The target is a protein-tyrosine-phosphatase from Zetaproteobacteria.

Target sequence: MFMPTPIMMVCAGNICRSPFAEFYMRKALAEKGIEGEVFSRGLLLMPGKRVPEKGLKVALEFGVDMSTHMSQALLAPDMDRAALVLVMEPDQRQHLMKKRPEHLGKVMLLSQPCGGKVVDDPMGRSEETFRRVYGEIATCVDAWVKRF

Starting binder sequence: EEYEVTVRLGDKVLRRRMSPEEFAALLRFLEGKSAEVEVRDGSGAFLAQIRAARDEDELDFLERQVRKEVRGREREEFLREIERQRERLRRRQ

Predicted complex (target, then binder):
């Protein structure tokens, strides 16, 4: 299977989940020598937010440094550019498909190769919650990268 | 209360400061178009997104995201604005 590129990771805020998915997948691709572009966006118009300190700290346990990340809202050109769009929740997929039906074939759950479970938002939660959620994302990203 | 907004639509670029209501109108105009919007103030921008919502399904989606992901006073502010927009939509019918 060819890697679809670019891959866009999408969550609600682009603050906690999709940035980790982006940075972790970029790391995993580099480790396997796979070329491809990954970026991330949010469905809520909340640009310019940094990953919270708990997220930055926990991400380092996975070898991921998100300190340069600033949230960006998903806009129509992003949908045109992305070859594959990976969302965290079925509700987010349905929302995107309703707003942009011309792109319905490229929008999938990040967790699809891992049973399709919702990836919960750790925002405002404990480090343990961040660790659980980031572990789930890492597992799903690894499953995608194995298919490339 | 004003946003510095950059809009890219094809080769055309608009940069200006605008009120929350002007920004909501801009977002409604750009829906479905191939446009890029950049905003420097994140929380004010989401209020404009709420005000740009055209139907209750969109407001229901935004409300679910807010209830799951936003905490404290900001959560209450966003939920209040969602309800205000829901009332506006109902009155226009």
């Amino acid at each position: 299977m060819f890697m679809p590129t670019p891959i866009m990771m999408v969550c609600a805020g682009n603050i906690c989940r999709s940035p980790f998915a982006e940075f972790y997948m970029r790391k995993a691709l580099a480790e396997k020598g796979i070329e491809g572009e990954v970026f991330s966006r949010g469905l809520l118009l909340m640009p310019g937010k940094r990953v919270p300190e708990k997220g930055l700290k926990v991400a380092l346990e996975f070898g991921v440094d998100m300190s340069t990340h600033m949230s960006q809202a998903l806009l129509a050109p992003d949908m045109d550019r992305a070859a594959l769009v990976l969302v965290m929740e079925p509700d987010q997929r349905q929302h995107l498909m309703k707003k942009r039906p011309e792109h319905l074939g490229k929008v999938m759950l990040l967790s699809q190769p891992c049973g399709g479970k919702v990836v919960d938002d750790p925002m405002g939660r404990s480090e343990e919650t961040f660790r659980r959620v980031y572990g789930e994302i890492a597992t799903c990203v690894d499953a995608w990268v194995k298919r490339f | 209360e004003e946003y510095e907004v950059t809009v890219r639509l094809g080769d055309k670029v608009l940069r200006r400061r605008m009120s929350p209501e002007e920004f909501a109108a801009l977002l409604r105009f750009l829906e479905g178009k191939s446009a890029e919007v950049e905003v420097r103030d994140g929380s004010g921008a989401f209020l404009a997104q709420i005000r740009a919502a055209r139907d209750e399904d969109e407001l229901d989606f935004l409300e679910r995201q807010v209830r799951k992901e936003v905490r404290g006073r900001e959560r209450e502010e966003f939920l209040r604005e969602i309800e205000r927009q829901r009332e506006r939509l109902r009155r226009r019918q």

None of these binders has been made or assayed; all structures and outcomes are computed predictions.

## Trial 1: Glu31 and Phe46

Changing the binder's glutamate 31 and phenylalanine 46 both to tyrosine gives a design that underperforms the starting incumbent in silico. Glu31 forms a salt bridge with target Lys99, while Phe46 lies against target Leu44 and Met46. The variant cannot be placed reliably; the lost charge or a hydroxyl in a greasy site could be responsible.

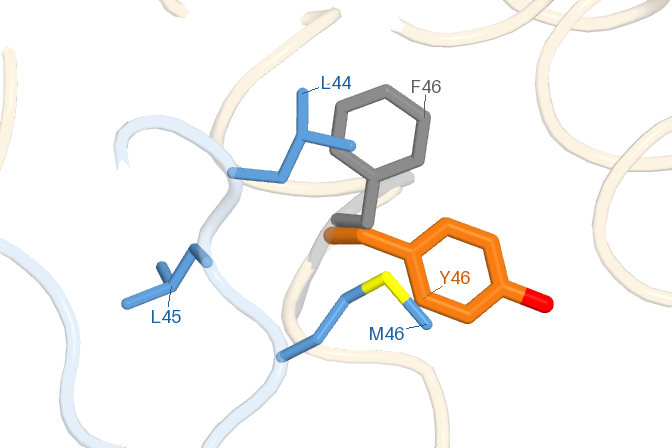
Phenylalanine 46 to tyrosine near target Leu44, Leu45 and Met46, with the old side chain gray, the new one orange and target residues blue. In every panel, a dashed line is a polar contact in that particular model; the discussion ignores those that don't recur across predictions.

## Trial 2: Gln65 and Glu69

Glutamine 65 to tyrosine with glutamate 69 to valine underperforms in silico. Tyr65 hydrogen-bonds to target Glu89 and Gln92 but gives up glutamine's contacts with Leu44 and Asp91. Val69 escapes the target's nearby acids yet forfeits a salt bridge to Arg17. Either trade could be costly.

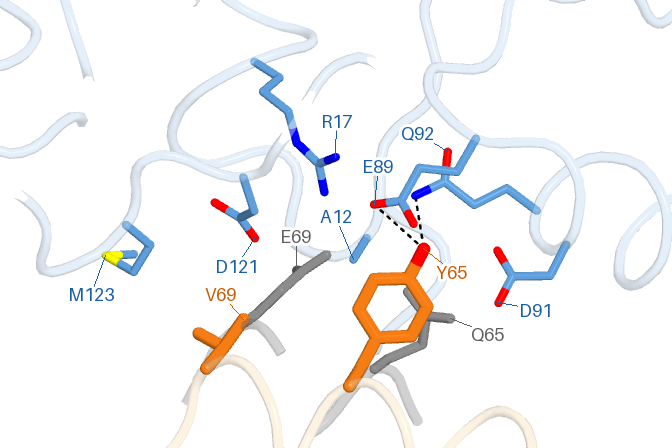
Glutamine 65 to tyrosine and glutamate 69 to valine, with target Arg17, Glu89, Asp91 and Gln92.

## Trial 3: Ala35, Ala45 and Gln65

Alanine 35 to leucine, alanine 45 to leucine and glutamine 65 to aspartate together underperform badly in silico. No dependable binding arrangement emerges. Ala45 rests on target Leu45, where leucine may not fit, and Asp65 would bring negative charge toward target Asp91. Neither explanation is tested separately.

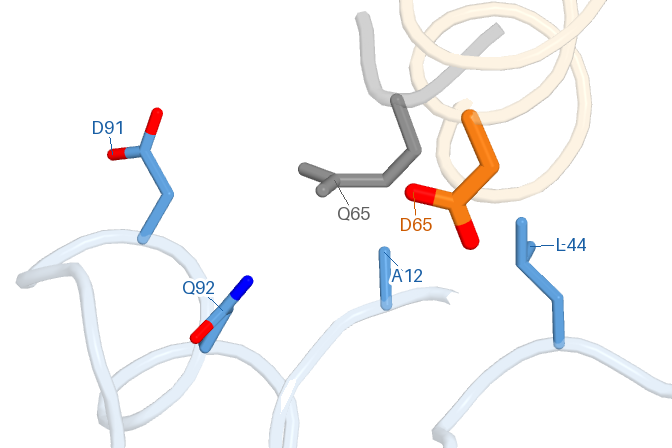
Glutamine 65 to aspartate, with target Ala12, Leu44, Asp91 and Gln92.

## Trial 4: Val37

With valine 37 changed to tyrosine, the design outperforms the incumbent in silico and replaces it. Both side chains reach from the binder's third strand to target Leu75. The partner is unchanged, so the gain may come from a broad ring covering the leucine more fully.

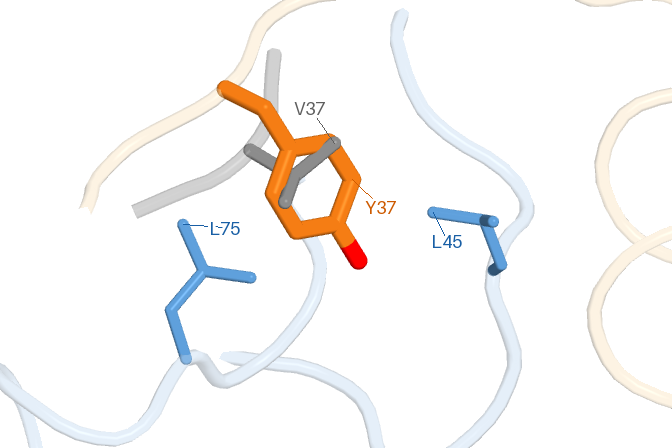
Valine 37 to tyrosine beside target Leu45 and Leu75.

## Trial 5: Ser34

Serine 34 to lysine draws level in silico and is not kept. In this model the loop serine only grazes target Pro77 and Asp80, whereas lysine makes a salt bridge with Asp80. Water may compete for these charges, leaving little net benefit.

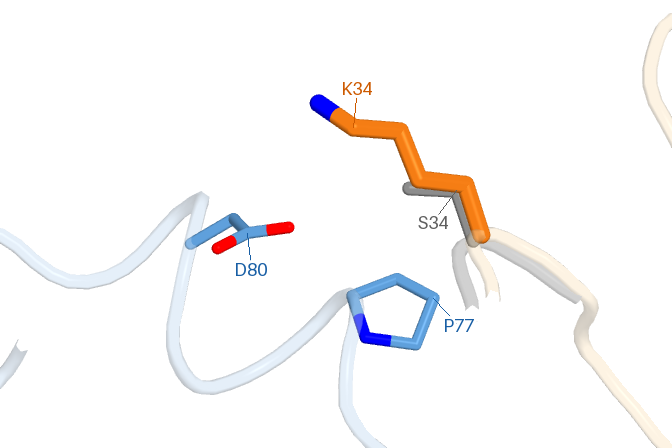
Serine 34 to lysine near target Pro77 and Asp80.

## Trial 6: Leu27 and Ser34

Pairing leucine 27 to isoleucine with serine 34 to tyrosine makes no appreciable difference in silico, and the incumbent stays. Ile27, in the first helix, preserves leucine's hydrophobic contact with target Leu45, while Tyr34 leans on target Asp80. Position 34 appears accommodating.

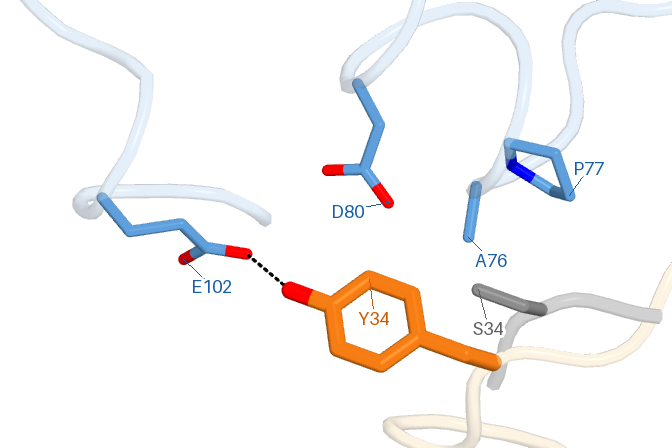
Serine 34 to tyrosine, with target Ala76, Pro77 and Asp80.

## Trial 7: Phe23, Phe61 and Glu69

This trial combines phenylalanine 23 to tryptophan, phenylalanine 61 to arginine and glutamate 69 to glutamine, and it underperforms severely in silico. Its placement is uncertain. The edits disturb Phe23's contact with target Leu45, Phe61's seat among target Leu43, Asp91, Gln92 and His95, and Glu69's pairing with target Arg17, so blame cannot be assigned.

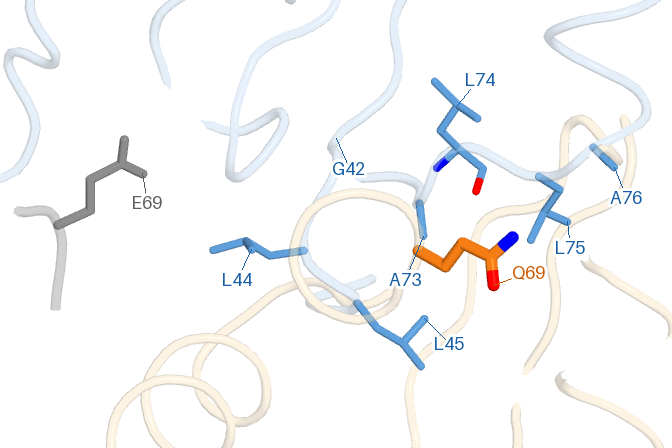
Glutamate 69 to glutamine, overlaid on the earlier design's pose, with target Leu44, Leu45 and Leu75.

## Trial 8: Phe78

On its own, phenylalanine 78 to leucine underperforms by a wide margin in silico. Phe78, in the fourth helix, touches target Met46, and without it the model finds no trustworthy complex. That contact hardly explains so large a loss; the ring may also support the binder's fold.

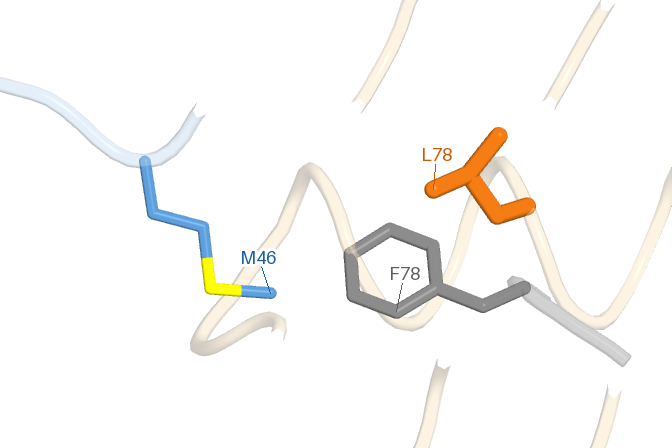
Phenylalanine 78 to leucine, overlaid on the earlier design's pose, with target Met46.

## Trial 9: Leu27

Leucine 27 to methionine underperforms in silico. Methionine retains target Leu45 and also reaches Leu75, and new contacts appear elsewhere, but binder Glu58 loses its salt bridge to target Lys99. The longer side chain may unsettle the fit, so added contacts need not mean a better design.

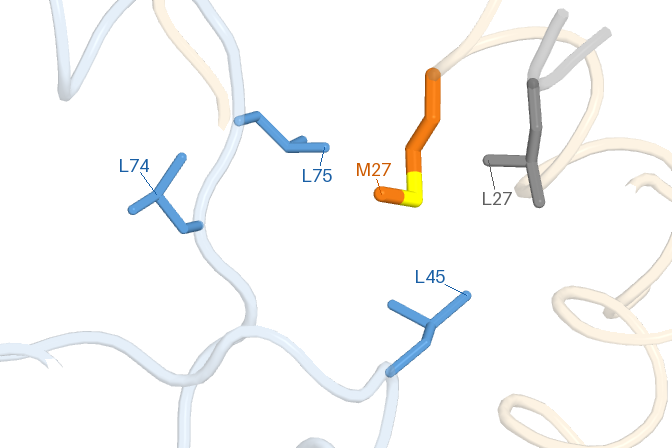
Leucine 27 to methionine among target Leu45, Leu74 and Leu75.

## Trial 10: Phe61

Changing phenylalanine 61 to lysine produces a design that greatly underperforms in silico. The ring normally extends from the third helix to target Leu43, Asp91, Gln92 and His95. Lysine could in principle pair with Asp91, but no credible complex results, suggesting that this site needs nonpolar surface more than charge.

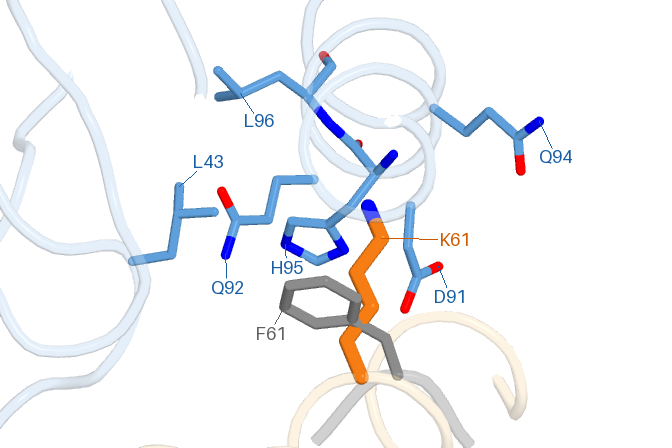
Phenylalanine 61 to lysine, overlaid on the earlier design's pose, with target Leu43, Asp91, Gln92 and His95.

## Trial 11: Leu27 and Tyr37

Leucine 27 to methionine plus tyrosine 37 back to valine underperforms in silico. Met27 now leaves target Leu45 for Leu75, which Val37 also touches. The result agrees with the earlier single edits, which favor leucine and tyrosine here.

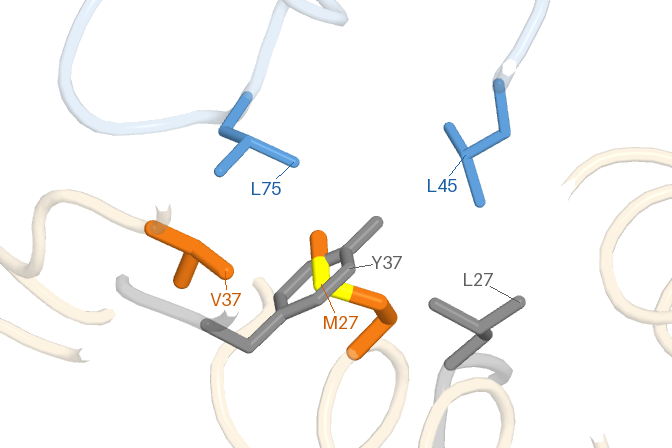
Leucine 27 to methionine and tyrosine 37 to valine, with target Leu45 and Leu75.

## Trial 12: Phe61

Phenylalanine 61 to isoleucine underperforms sharply in silico. As with lysine, the binder's position becomes unreliable. Hydrophobicity alone therefore seems insufficient: a short, branched side chain probably cannot span target Leu43 and His95 as the flat ring does.

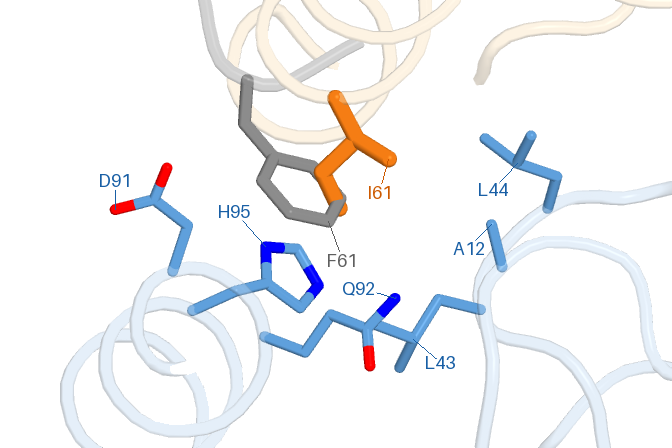
Phenylalanine 61 to isoleucine, with target Leu43, Asp91, Gln92 and His95.

## Trial 13: Gly42 and Phe46

Glycine 42 to serine together with phenylalanine 46 to methionine outperforms in silico, and both edits in this second helix carry forward. Ser42 adds contacts with target Met46 and Pro47. The binder's Met46 keeps phenylalanine's nonpolar partners and its backbone hydrogen bond to target Leu45. Farther along, binder Val70 meets target Met46, and binder Arg71 hydrogen-bonds to the backbone of target Met123. Flexible methionine may allow closer seating, but the credit cannot be divided.

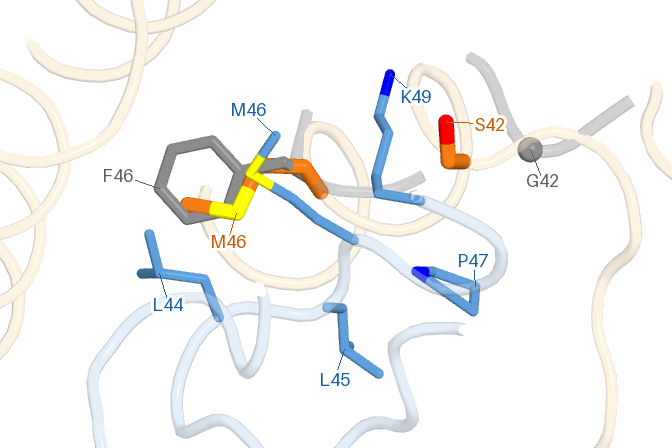
Glycine 42 to serine and phenylalanine 46 to methionine, with target Leu44, Leu45, Met46 and Pro47.

## Trial 14: Asp57

Lengthening aspartate 57 to glutamate roughly ties the incumbent in silico, so it is not retained. Both acids form a salt bridge with target Lys98. Glutamate also lies along that lysine, which apparently adds little.

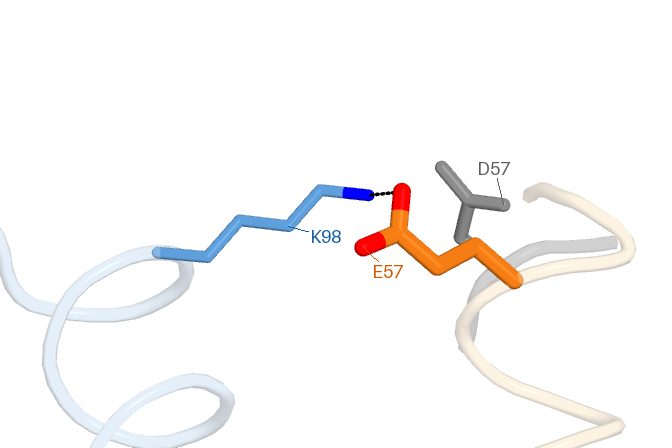
Aspartate 57 to glutamate beside target Lys98.

## Trial 15: Leu27 and Tyr37

With leucine 27 changed to serine and tyrosine 37 to glycine, the design underperforms in silico. In the incumbent both touch target Leu45, and Tyr37 also covers Leu75; neither small replacement holds a steady contact. The binder shifts and its Glu31 parts from target Lys99, consistent with the loss of a hydrophobic brace.

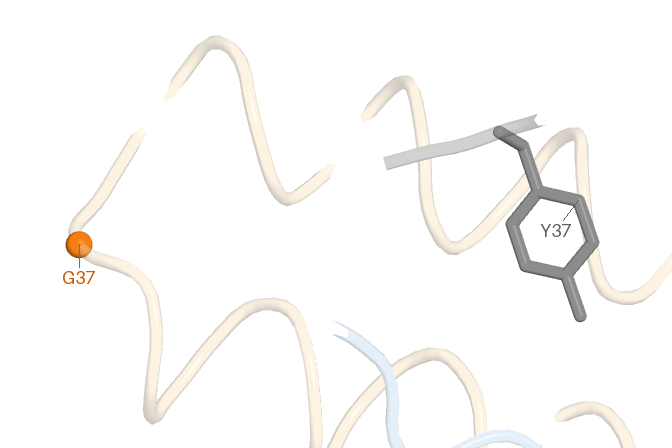
Tyrosine 37 to glycine, with the old binder overlaid on the new pose and no target residue near enough to draw.

## Trial 16: Asp57 and Gln65

Aspartate 57 to glutamate with glutamine 65 to isoleucine underperforms heavily in silico. The complex is no longer well defined. Since Glu57 alone is neutral, suspicion falls on Ile65, which cannot make glutamine's hydrogen bonds to target Asp91 and Gln92.

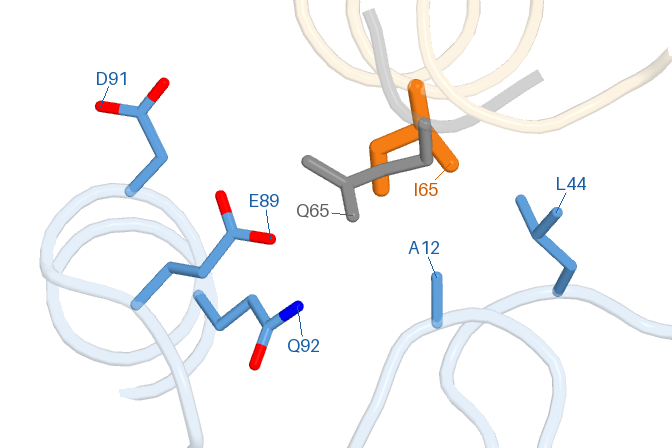
Glutamine 65 to isoleucine, with target Ala12, Leu44, Asp91 and Gln92.

## Trial 17: Tyr3, Ser34 and Asp57

Tyrosine 3 to phenylalanine, serine 34 to lysine and aspartate 57 to glutamate jointly outperform the incumbent in silico, and all are kept. Lys34 replaces a hydrogen bond to target Asp80 with a salt bridge, Glu57 pairs with target Lys98, and position 3 has no steady target contact before or after. Lys34 and Glu57 were each neutral alone, so the contacts leave the gain unexplained.

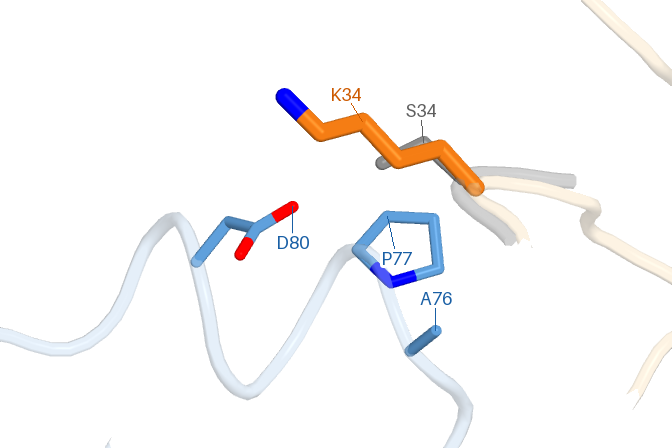
Serine 34 to lysine near target Ala76, Pro77 and Asp80.

## What this target wants

The best design comes from trial 17. It carries Phe3, Lys34, Tyr37, Ser42, Met46 and Glu57, has a confidently predicted interface, and far outperforms the start in silico.

Final binder sequence: EEFEVTVRLGDKVLRRRMSPEEFAALLRFLEGKKAEYEVRDSSGAMLAQIRAARDEEELDFLERQVRKEVRGREREEFLREIERQRERLRRRQ

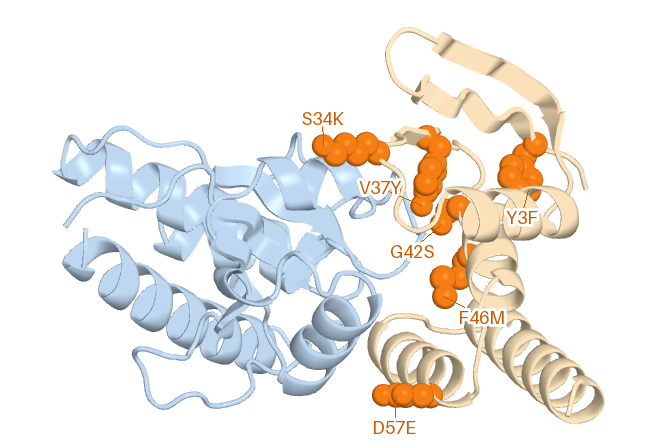
The final complex, with the target pale blue, the binder pale orange and side chains differing from the start as orange spheres.

The predictions favor nonpolar cover over target Leu44, Leu45, Met46 and Leu75, supplied by binder Phe23, Leu27, Tyr37, Ala45 and Met46, with Ser42 alongside. Binder Met46 and Gln49 also hydrogen-bond to this target loop's backbone. The clearest preferences are an aromatic ring at binder position 61, a hydrogen-bonding amide at 65, and Phe78, although it has no steady target contact in the final model.

Around these, the models favor complementary charges: binder acids at 55, 57 and 58 facing target Lys98 and Lys99, Glu69 facing target Arg17, and basic residues at 34, 64 and 68 facing target Asp80, Asp91 and Glu89. Adding one such pair need not help by itself. The predictions argue against replacing Phe61 or Gln65, shrinking Phe78, putting methionine at 27, or stripping the bulk from 27 and 37 together.